Researcher: The target is a KTSC domain-containing protein from Chatterjeevirus: MRDIIHSLEAEVWYNHFDITYRVRLFDNRTGEEYFFKYPVFSLKTSEDAMDKAYQDLASQWGTIL

The starting minibinder is: PSKLDLVLEAQTTLIEILENDDLIRAEIYGDRGIALHRLHQVARDDSASPADRERAINSMLQFAKDVLPRVERHFSGADVRRFRRLVEAALAQ

Structure prediction before any mutation:
Amino acid sequence: MRDIIHSLEAEVWYNHFDITYRVRLFDNRTGEEYFFKYPVFSLKTSEDAMDKAYQDLASQWGTIL
Amino acid sequence: PSKLDLVLEAQTTLIEILENDDLIRAEIYGDRGIALHRLHQVARDDSASPADRERAINSMLQFAKDVLPRVERHFSGADVRRFRRLVEAALAQ
């Protein structure tokens, strides 16, 4: 189960209605989706939002990295 | 804390205040969310000129200053007082 998180596909986009970065993590093998949102001003770039989503999912799974 | 730090914290606090009120959030931001995103990118861009970064920071601050009365009209509580204090602190810089 280690490193499986980074095998998930990621999509990141900006939502100008609530000033957030939105991230979708998707597992092609199972069809599972995970959604995250982060205030734009709390992060430097949209890539940071993607990285944080991977970290937050790993924390939810209790994965040791 | 820097002027940028105060402005970013004010803007984050504003997002939190508006999180659960879709109508007021739409009234405050409207289409300006696109401009705010671009200003944020410039403010955080170490390769941009200091003058361009300062103008971006001041534009974000001006937006927060301009919406403060509407925020106070519609909301109350610790988050709103924090938002006001952050805006005032940034303006004093």

Modeller: Every structure and outcome here comes from a computer prediction, not an assay.

Researcher: In the binder's first helix, Ile15 rests against target Ile19, Pro39 and Phe41. What does I15V do?

Modeller: The mutant is predicted to bind far better and becomes the baseline. Valine reaches the same target residues with one carbon fewer. This hydrophobic spot is probably tight, and a shorter side chain may let the helix settle more comfortably.

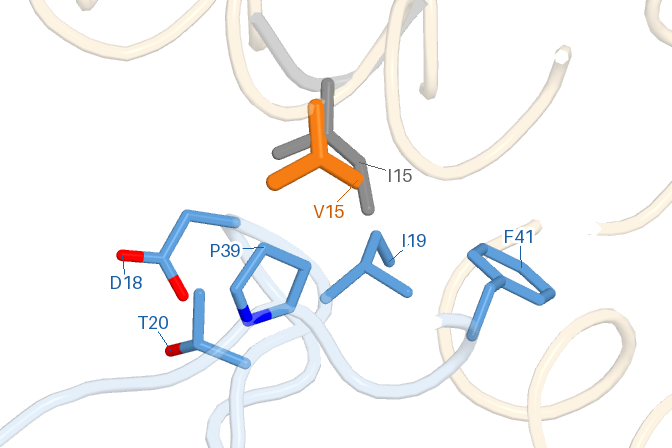
I15V near target Ile19, Pro39 and Phe41, with the old side chain gray, the new one orange and target residues blue. The close-ups each come from a single predicted structure, whose polar contacts are dashed; the text goes by what most predictions agree on, which may be fewer bonds.

Researcher: What about G33N/L36F, in the third helix? Gly33 hydrogen-bonds through its backbone to target Tyr14, and Leu36 grazes target Phe41.

Modeller: That pair is expected to reduce affinity sharply, so the baseline stays. No reliable bound structure emerges. Both changes add bulk and might crowd the interface, though this mutant cannot separate their effects.

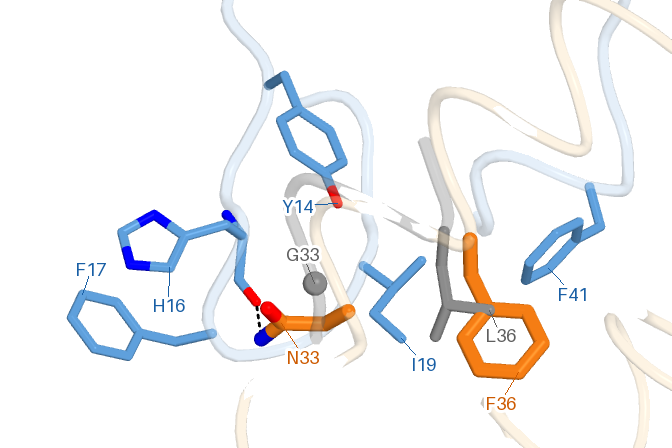
G33N/L36F with target Tyr14, His16, Ile19 and Phe41.

Researcher: Q11V/T12W alters the first helix, where Gln11 lies against target Phe41, while Thr12 meets target Pro39 and hydrogen-bonds to the backbone of target Ser42. How does it fare?

Modeller: It is predicted to bind much worse and is dropped. Its placement is uncertain, but tryptophan lacks threonine's hydroxyl and may be too large for that space. Valine could also cover target Phe41 less well.

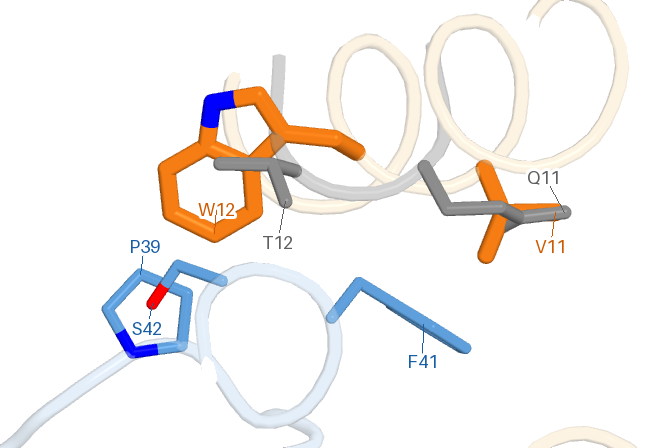
Q11V/T12W beside target Pro39, Phe41 and Ser42.

Researcher: And L8W/R44I? Leu8, in the first helix, touches target Phe41. Arg44, in the third, lies along target Lys44 and hydrogen-bonds to the target backbone at Phe41 and Leu43.

Modeller: These changes are predicted to impair binding severely, and neither is kept. There is no dependable structure to inspect. Isoleucine's side chain cannot donate arginine's hydrogen bonds, a plausible cost, and tryptophan's bulk may add another.

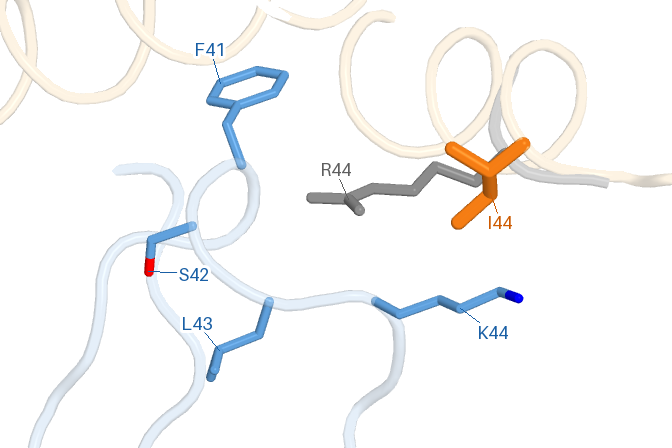
R44I, overlaid on the baseline's pose, near target Phe41, Leu43 and Lys44.

Researcher: L8K/E19L replaces that same leucine by target Phe41, plus first-helix Glu19, which forms a salt bridge with target Lys37. What happens?

Modeller: Predicted binding is far worse, leaving the baseline in place. The new contacts are unclear. Leucine cannot form the salt bridge, and lysine brings charge to a position beside an aromatic ring, so either could hurt.

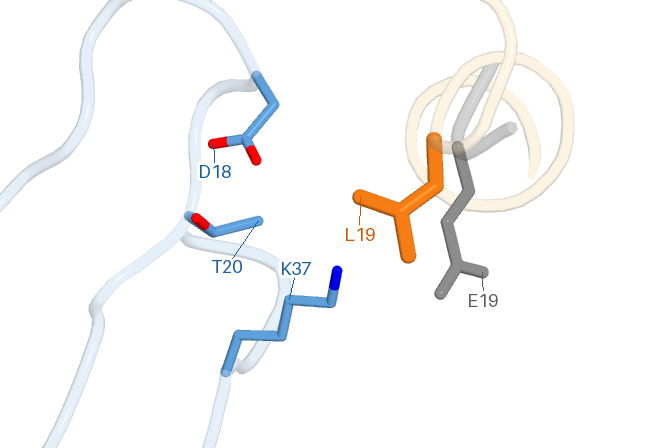
E19L with target Asp18, Thr20 and Lys37.

Researcher: In the second helix, Arg25 leans on target Asp18, while Gly33 in the third has its backbone bond to target Tyr14. How does R25K/G33P compare?

Modeller: It is expected to reduce affinity greatly and is set aside. Lys25 touches target Phe17 and Asp18, and Pro33 keeps the bond while meeting target His16 and Ile19. Elsewhere, binder His37 stops packing against target Tyr21, and binder Arg44 loses its bond to target Leu43. The binder may shift, gaining at one end while loosening at the other.

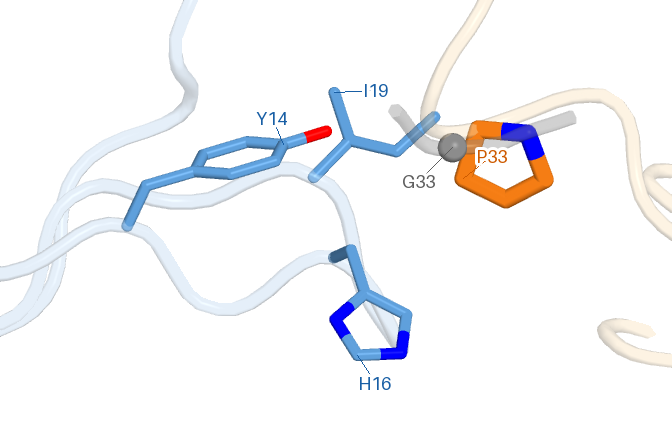
G33P beside target Tyr14, His16 and Ile19.

Researcher: G33P/I34D pairs the same change beside target Tyr14 with one at Ile34, which contacts target His16. What is the result?

Modeller: This mutant is predicted to bind better, and both changes join the baseline. Pro33 retains the backbone bond and touches target Ile19, while Asp34 adds a hydrogen bond to target Tyr14. Binder His37 trades packing against target Tyr21 for Val40. Proline and aspartate often suit the start of a helix, which may help. Since both mutants contain Pro33, the difference from R25K/G33P points to keeping Arg25, adding Asp34, or both.

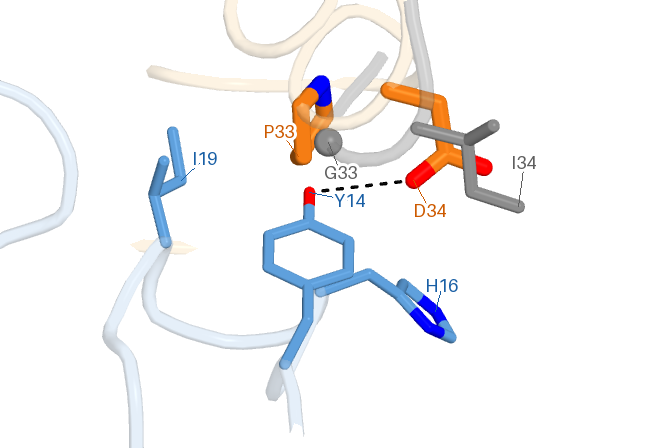
G33P/I34D with target Tyr14, His16 and Ile19.

Researcher: Val15 now sits against target Pro39 and Phe41, and second-helix Tyr29 against target Ile19. What does V15F/Y29F give?

Modeller: A mutant predicted to bind far worse, which is not kept. Its bound arrangement is unresolved. Binder position 29 loses only a hydroxyl, so the likelier problem is a ring at position 15, where even isoleucine seems too large.

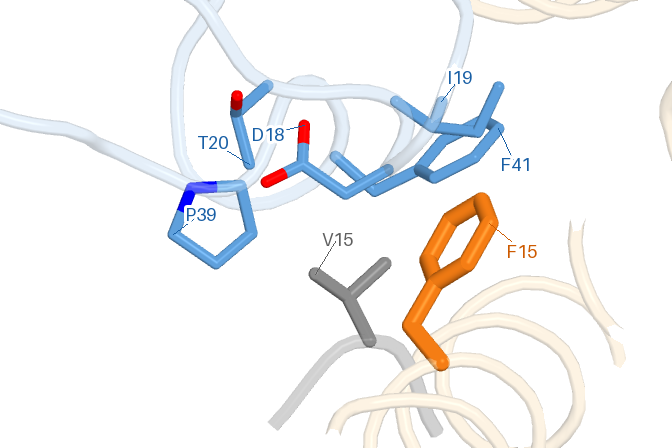
V15F among target Ile19, Pro39 and Phe41.

Researcher: How about V15I/P33I? It changes the valine by target Pro39 and Phe41, and the proline by target Tyr14 and Ile19.

Modeller: The pair is predicted to impair binding heavily, so valine and proline stay. No trustworthy complex results. Undoing I15V probably accounts for some of the loss, leaving the share of P33I unknown.

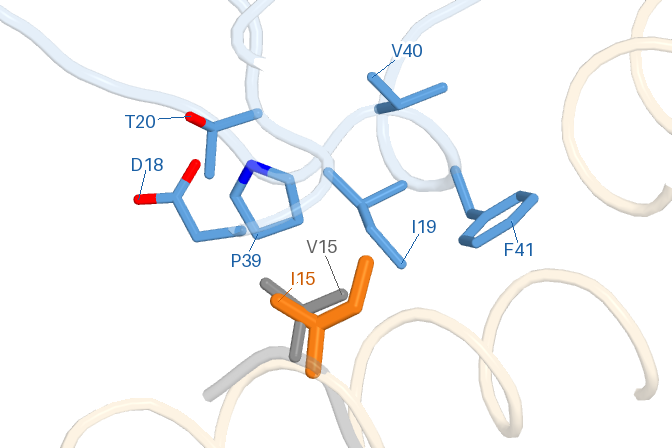
V15I near target Ile19, Pro39 and Phe41.

Researcher: Third-helix His40 nestles against target Val40 and Phe41 and hydrogen-bonds to the backbone of target Leu43. What follows from H40V?

Modeller: It is expected to reduce affinity, and histidine is retained. The new valine touches only target Phe41, although binder Arg44 gains a bond to the backbone of target Val40. Valine seems to lack both the reach and the polar group this site favors.

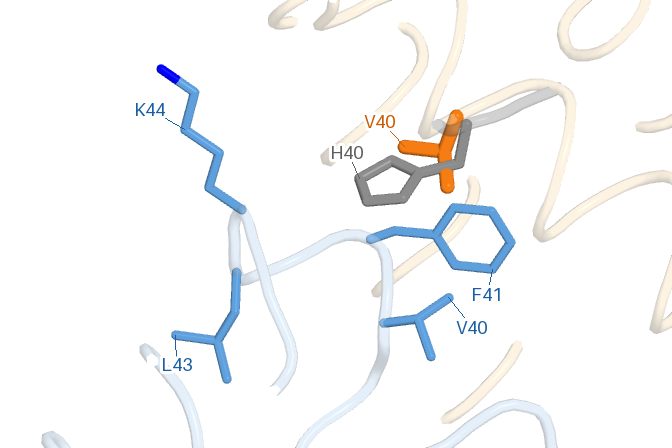
H40V with target Val40, Phe41 and Leu43.

Researcher: Consider L8W/R25W. Leu8 contacts target Phe41, while Arg25 rests on target Asp18 and hydrogen-bonds to the backbone of target Phe17.

Modeller: The mutant is predicted to bind much worse and is discarded. It has no well-defined position on the target. Either bulky ring may be hard to accommodate, and Trp25 gives up a flexible, positive side chain beside an acidic target loop.

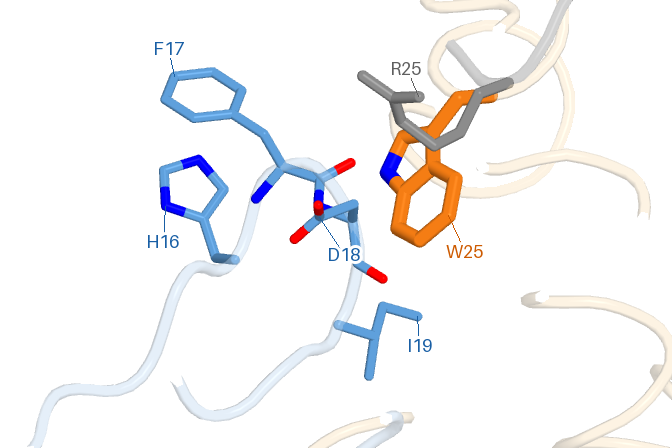
R25W, overlaid on the baseline's pose, beside target Phe17 and Asp18.

Researcher: What of V15R/R44G? Val15 meets target Pro39 and Phe41, and Arg44 bonds to the target backbone at Phe41 and Leu43.

Modeller: Expected affinity falls steeply, and the baseline stands. Without a credible structure, the reasons are chemical inference: arginine puts a long, charged chain into a snug hydrophobic site, while glycine removes the bonding side chain and may weaken the helix.

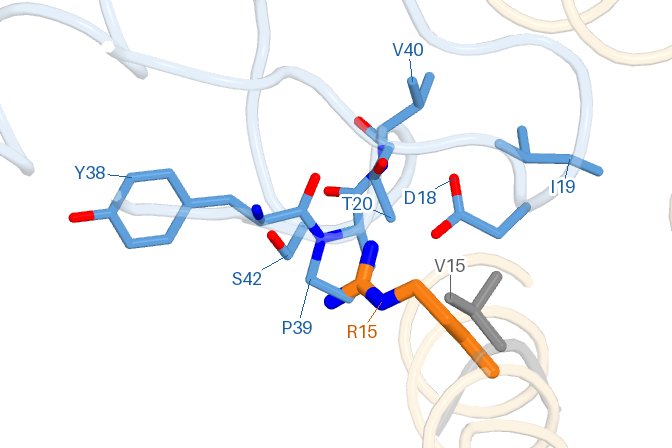
V15R, overlaid on the baseline's pose, near target Ile19, Pro39 and Val40.

Researcher: And L36F alone? Leu36 only brushes target Ile19 and Phe41.

Modeller: That change is predicted to impair binding greatly, so leucine stays. The complex is too uncertain to show why, but a residue with little contact may still have no room to grow. L36F could also explain the G33N/L36F result without any harm from asparagine.

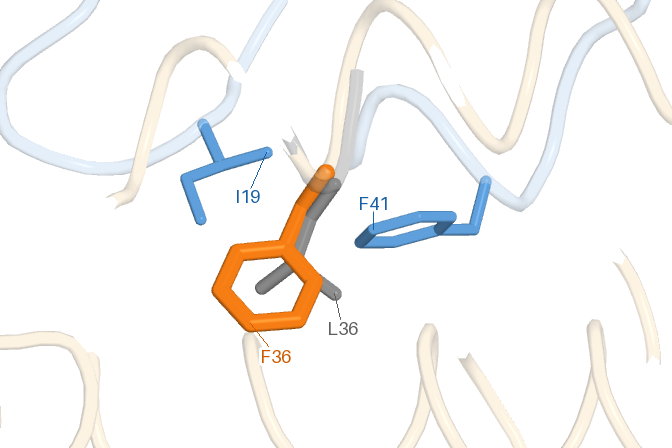
L36F with target Ile19 and Phe41.

Researcher: Q11F/H37Y changes Gln11, against target Phe41, and third-helix His37, which touches target Tyr14 and Val40 and hydrogen-bonds to target Tyr21. How does it do?

Modeller: It is expected to enhance affinity and becomes the baseline. Phe11 lies against target Phe41, while binder Leu8 largely loses that contact. Tyr37 keeps histidine's interactions and also packs against target Tyr21. Larger aromatic surfaces plausibly suit these target rings, though neither change can be credited alone.

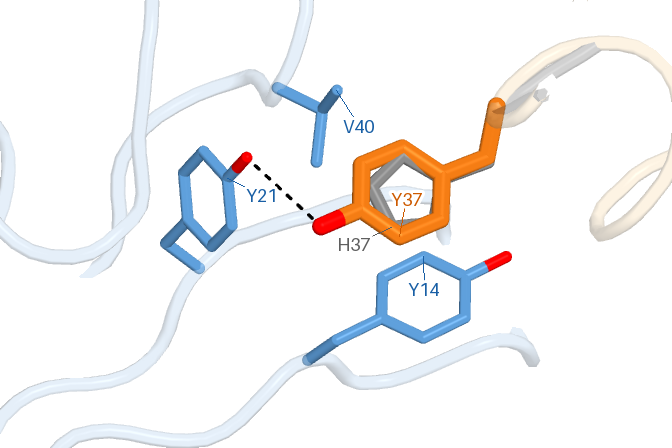
H37Y among target Tyr14, Tyr21 and Val40.

Researcher: What about L36M/H40N? Leu36 skims target Ile19 and Phe41, and His40 still engages target Val40, Phe41 and Leu43.

Modeller: This one is predicted to bind worse and is not adopted. Met36 makes similarly faint contact, while Asn40 touches only target Phe41. Binder Tyr37 also loses its hydrogen bond to target Tyr21. As with H40V, a shorter side chain probably fails to span the site.

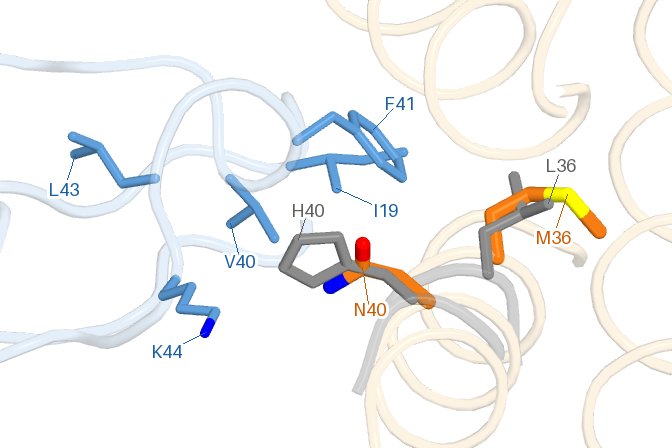
L36M/H40N near target Ile19, Val40, Phe41 and Leu43.

Researcher: F11M/H40Y replaces that histidine, with the same target contacts, and the phenylalanine against target Phe41. What is the outcome?

Modeller: Together they are predicted to impair binding, so the baseline holds. Met11 still meets target Phe41. Tyr40 keeps the packing and hydrogen-bonds to the target backbone at Val40, Leu43 and Lys44, but binder Arg44 loses its bond to target Phe41. That loss, or the missing ring at binder position 11, may outweigh the added bonds.

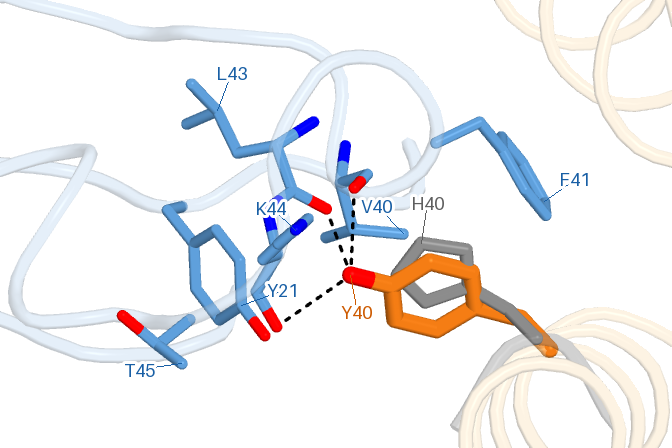
H40Y with target Val40, Phe41, Leu43 and Lys44.

Researcher: And E16K/P33V? First-helix Glu16 hardly reaches target Pro39, while Pro33 bonds to target Tyr14 and now touches target His16 and Ile19.

Modeller: The mutant is predicted to bind worse and is left behind. Lys16 stays peripheral and Val33 keeps the packing, but neither Val33 nor binder Asp34 bonds to target Tyr14. Proline may position this turn better than valine, although the charge reversal could also matter.

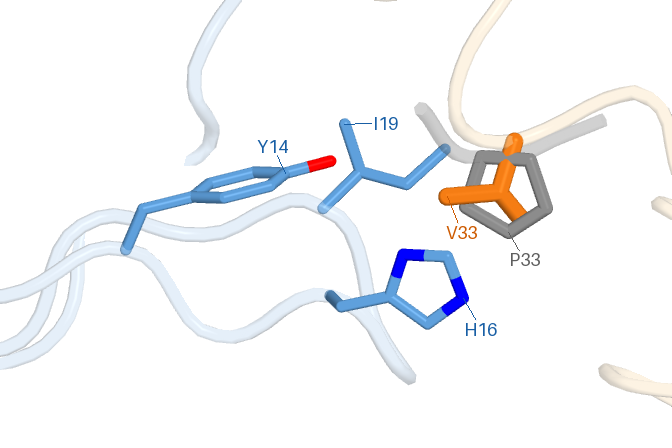
P33V beside target Tyr14, His16 and Ile19.

Researcher: Asp34 hydrogen-bonds to target Tyr14, and Arg44 to the target backbone at Phe41 and Leu43. What does D34P/R44M do?

Modeller: It is expected to reduce affinity, so neither change carries forward. Pro34 has no consistent target contact, and Met44 preserves only the packing against target Lys44. Losing hydrogen bonds at both ends of the helix is the likely cost.

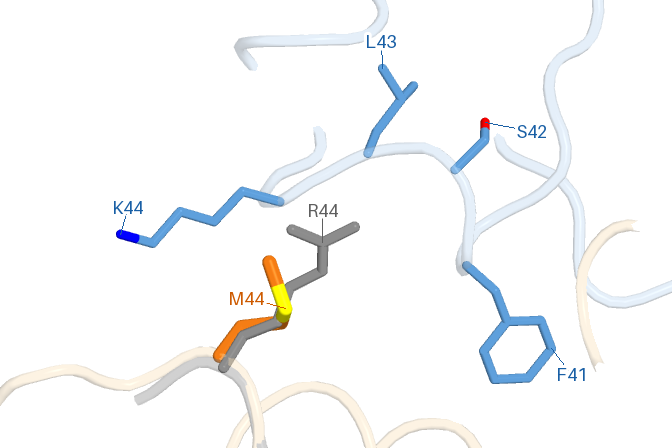
R44M near target Phe41, Leu43 and Lys44.

Researcher: Leu8 now makes only glancing contact with target Phe41. How does L8R fare?

Modeller: It is predicted to bind worse, and leucine remains. Arg8 hydrogen-bonds to the target backbone at Phe41 and Leu43, but binder Arg44 loses its bond to the former and binder His40 to the latter. Although Arg44 gains one to target Lys44, the new arginine appears to compete for partners already in use.

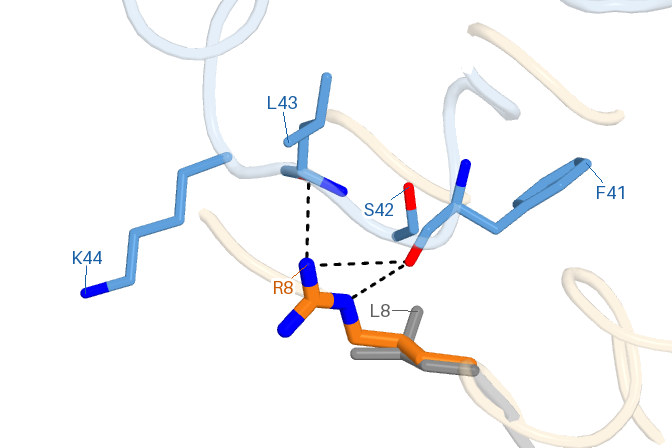
L8R with target Phe41, Leu43 and Lys44.

Researcher: Which design is best overall?

Modeller: The one carrying Q11F/I15V/G33P/I34D/H37Y, which has a confidently modelled interface and is predicted to bind far better than the start: PSKLDLVLEAFTTLVEILENDDLIRAEIYGDRPDALYRLHQVARDDSASPADRERAINSMLQFAKDVLPRVERHFSGADVRRFRRLVEAALAQ

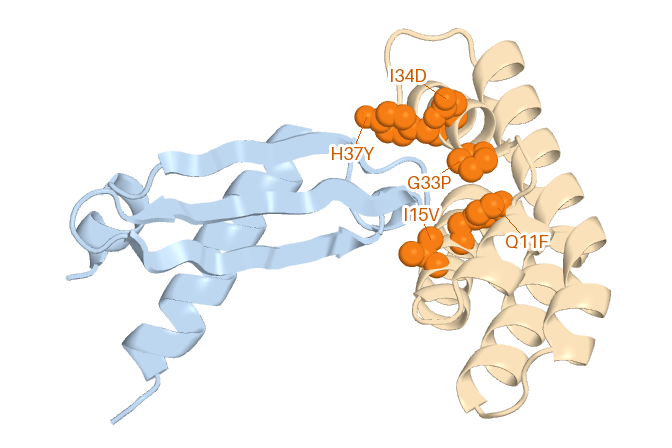
The whole final complex, with the target pale blue, the binder pale orange and side chains that differ from the start as orange spheres.

Researcher: What does this target want from a binder?

Modeller: The predictions favor closely fitted packing around target Pro39 and Phe41, supplied by binder Phe11, Thr12, Met60 and a small Val15. Around target Tyr14 and Tyr21, they favor a rigid Pro33 paired with a hydrogen-bonding Asp34, and an aromatic Tyr37. They also favor keeping the binder's polar anchors: His40 and Arg44 on the target backbone and, judging only from paired changes, Arg25 by target Asp18 and Glu19 by target Lys37.

They argue against enlarging binder position 15, placing phenylalanine at 36 or shortening 40, and against new hydrogen bonds that displace existing ones.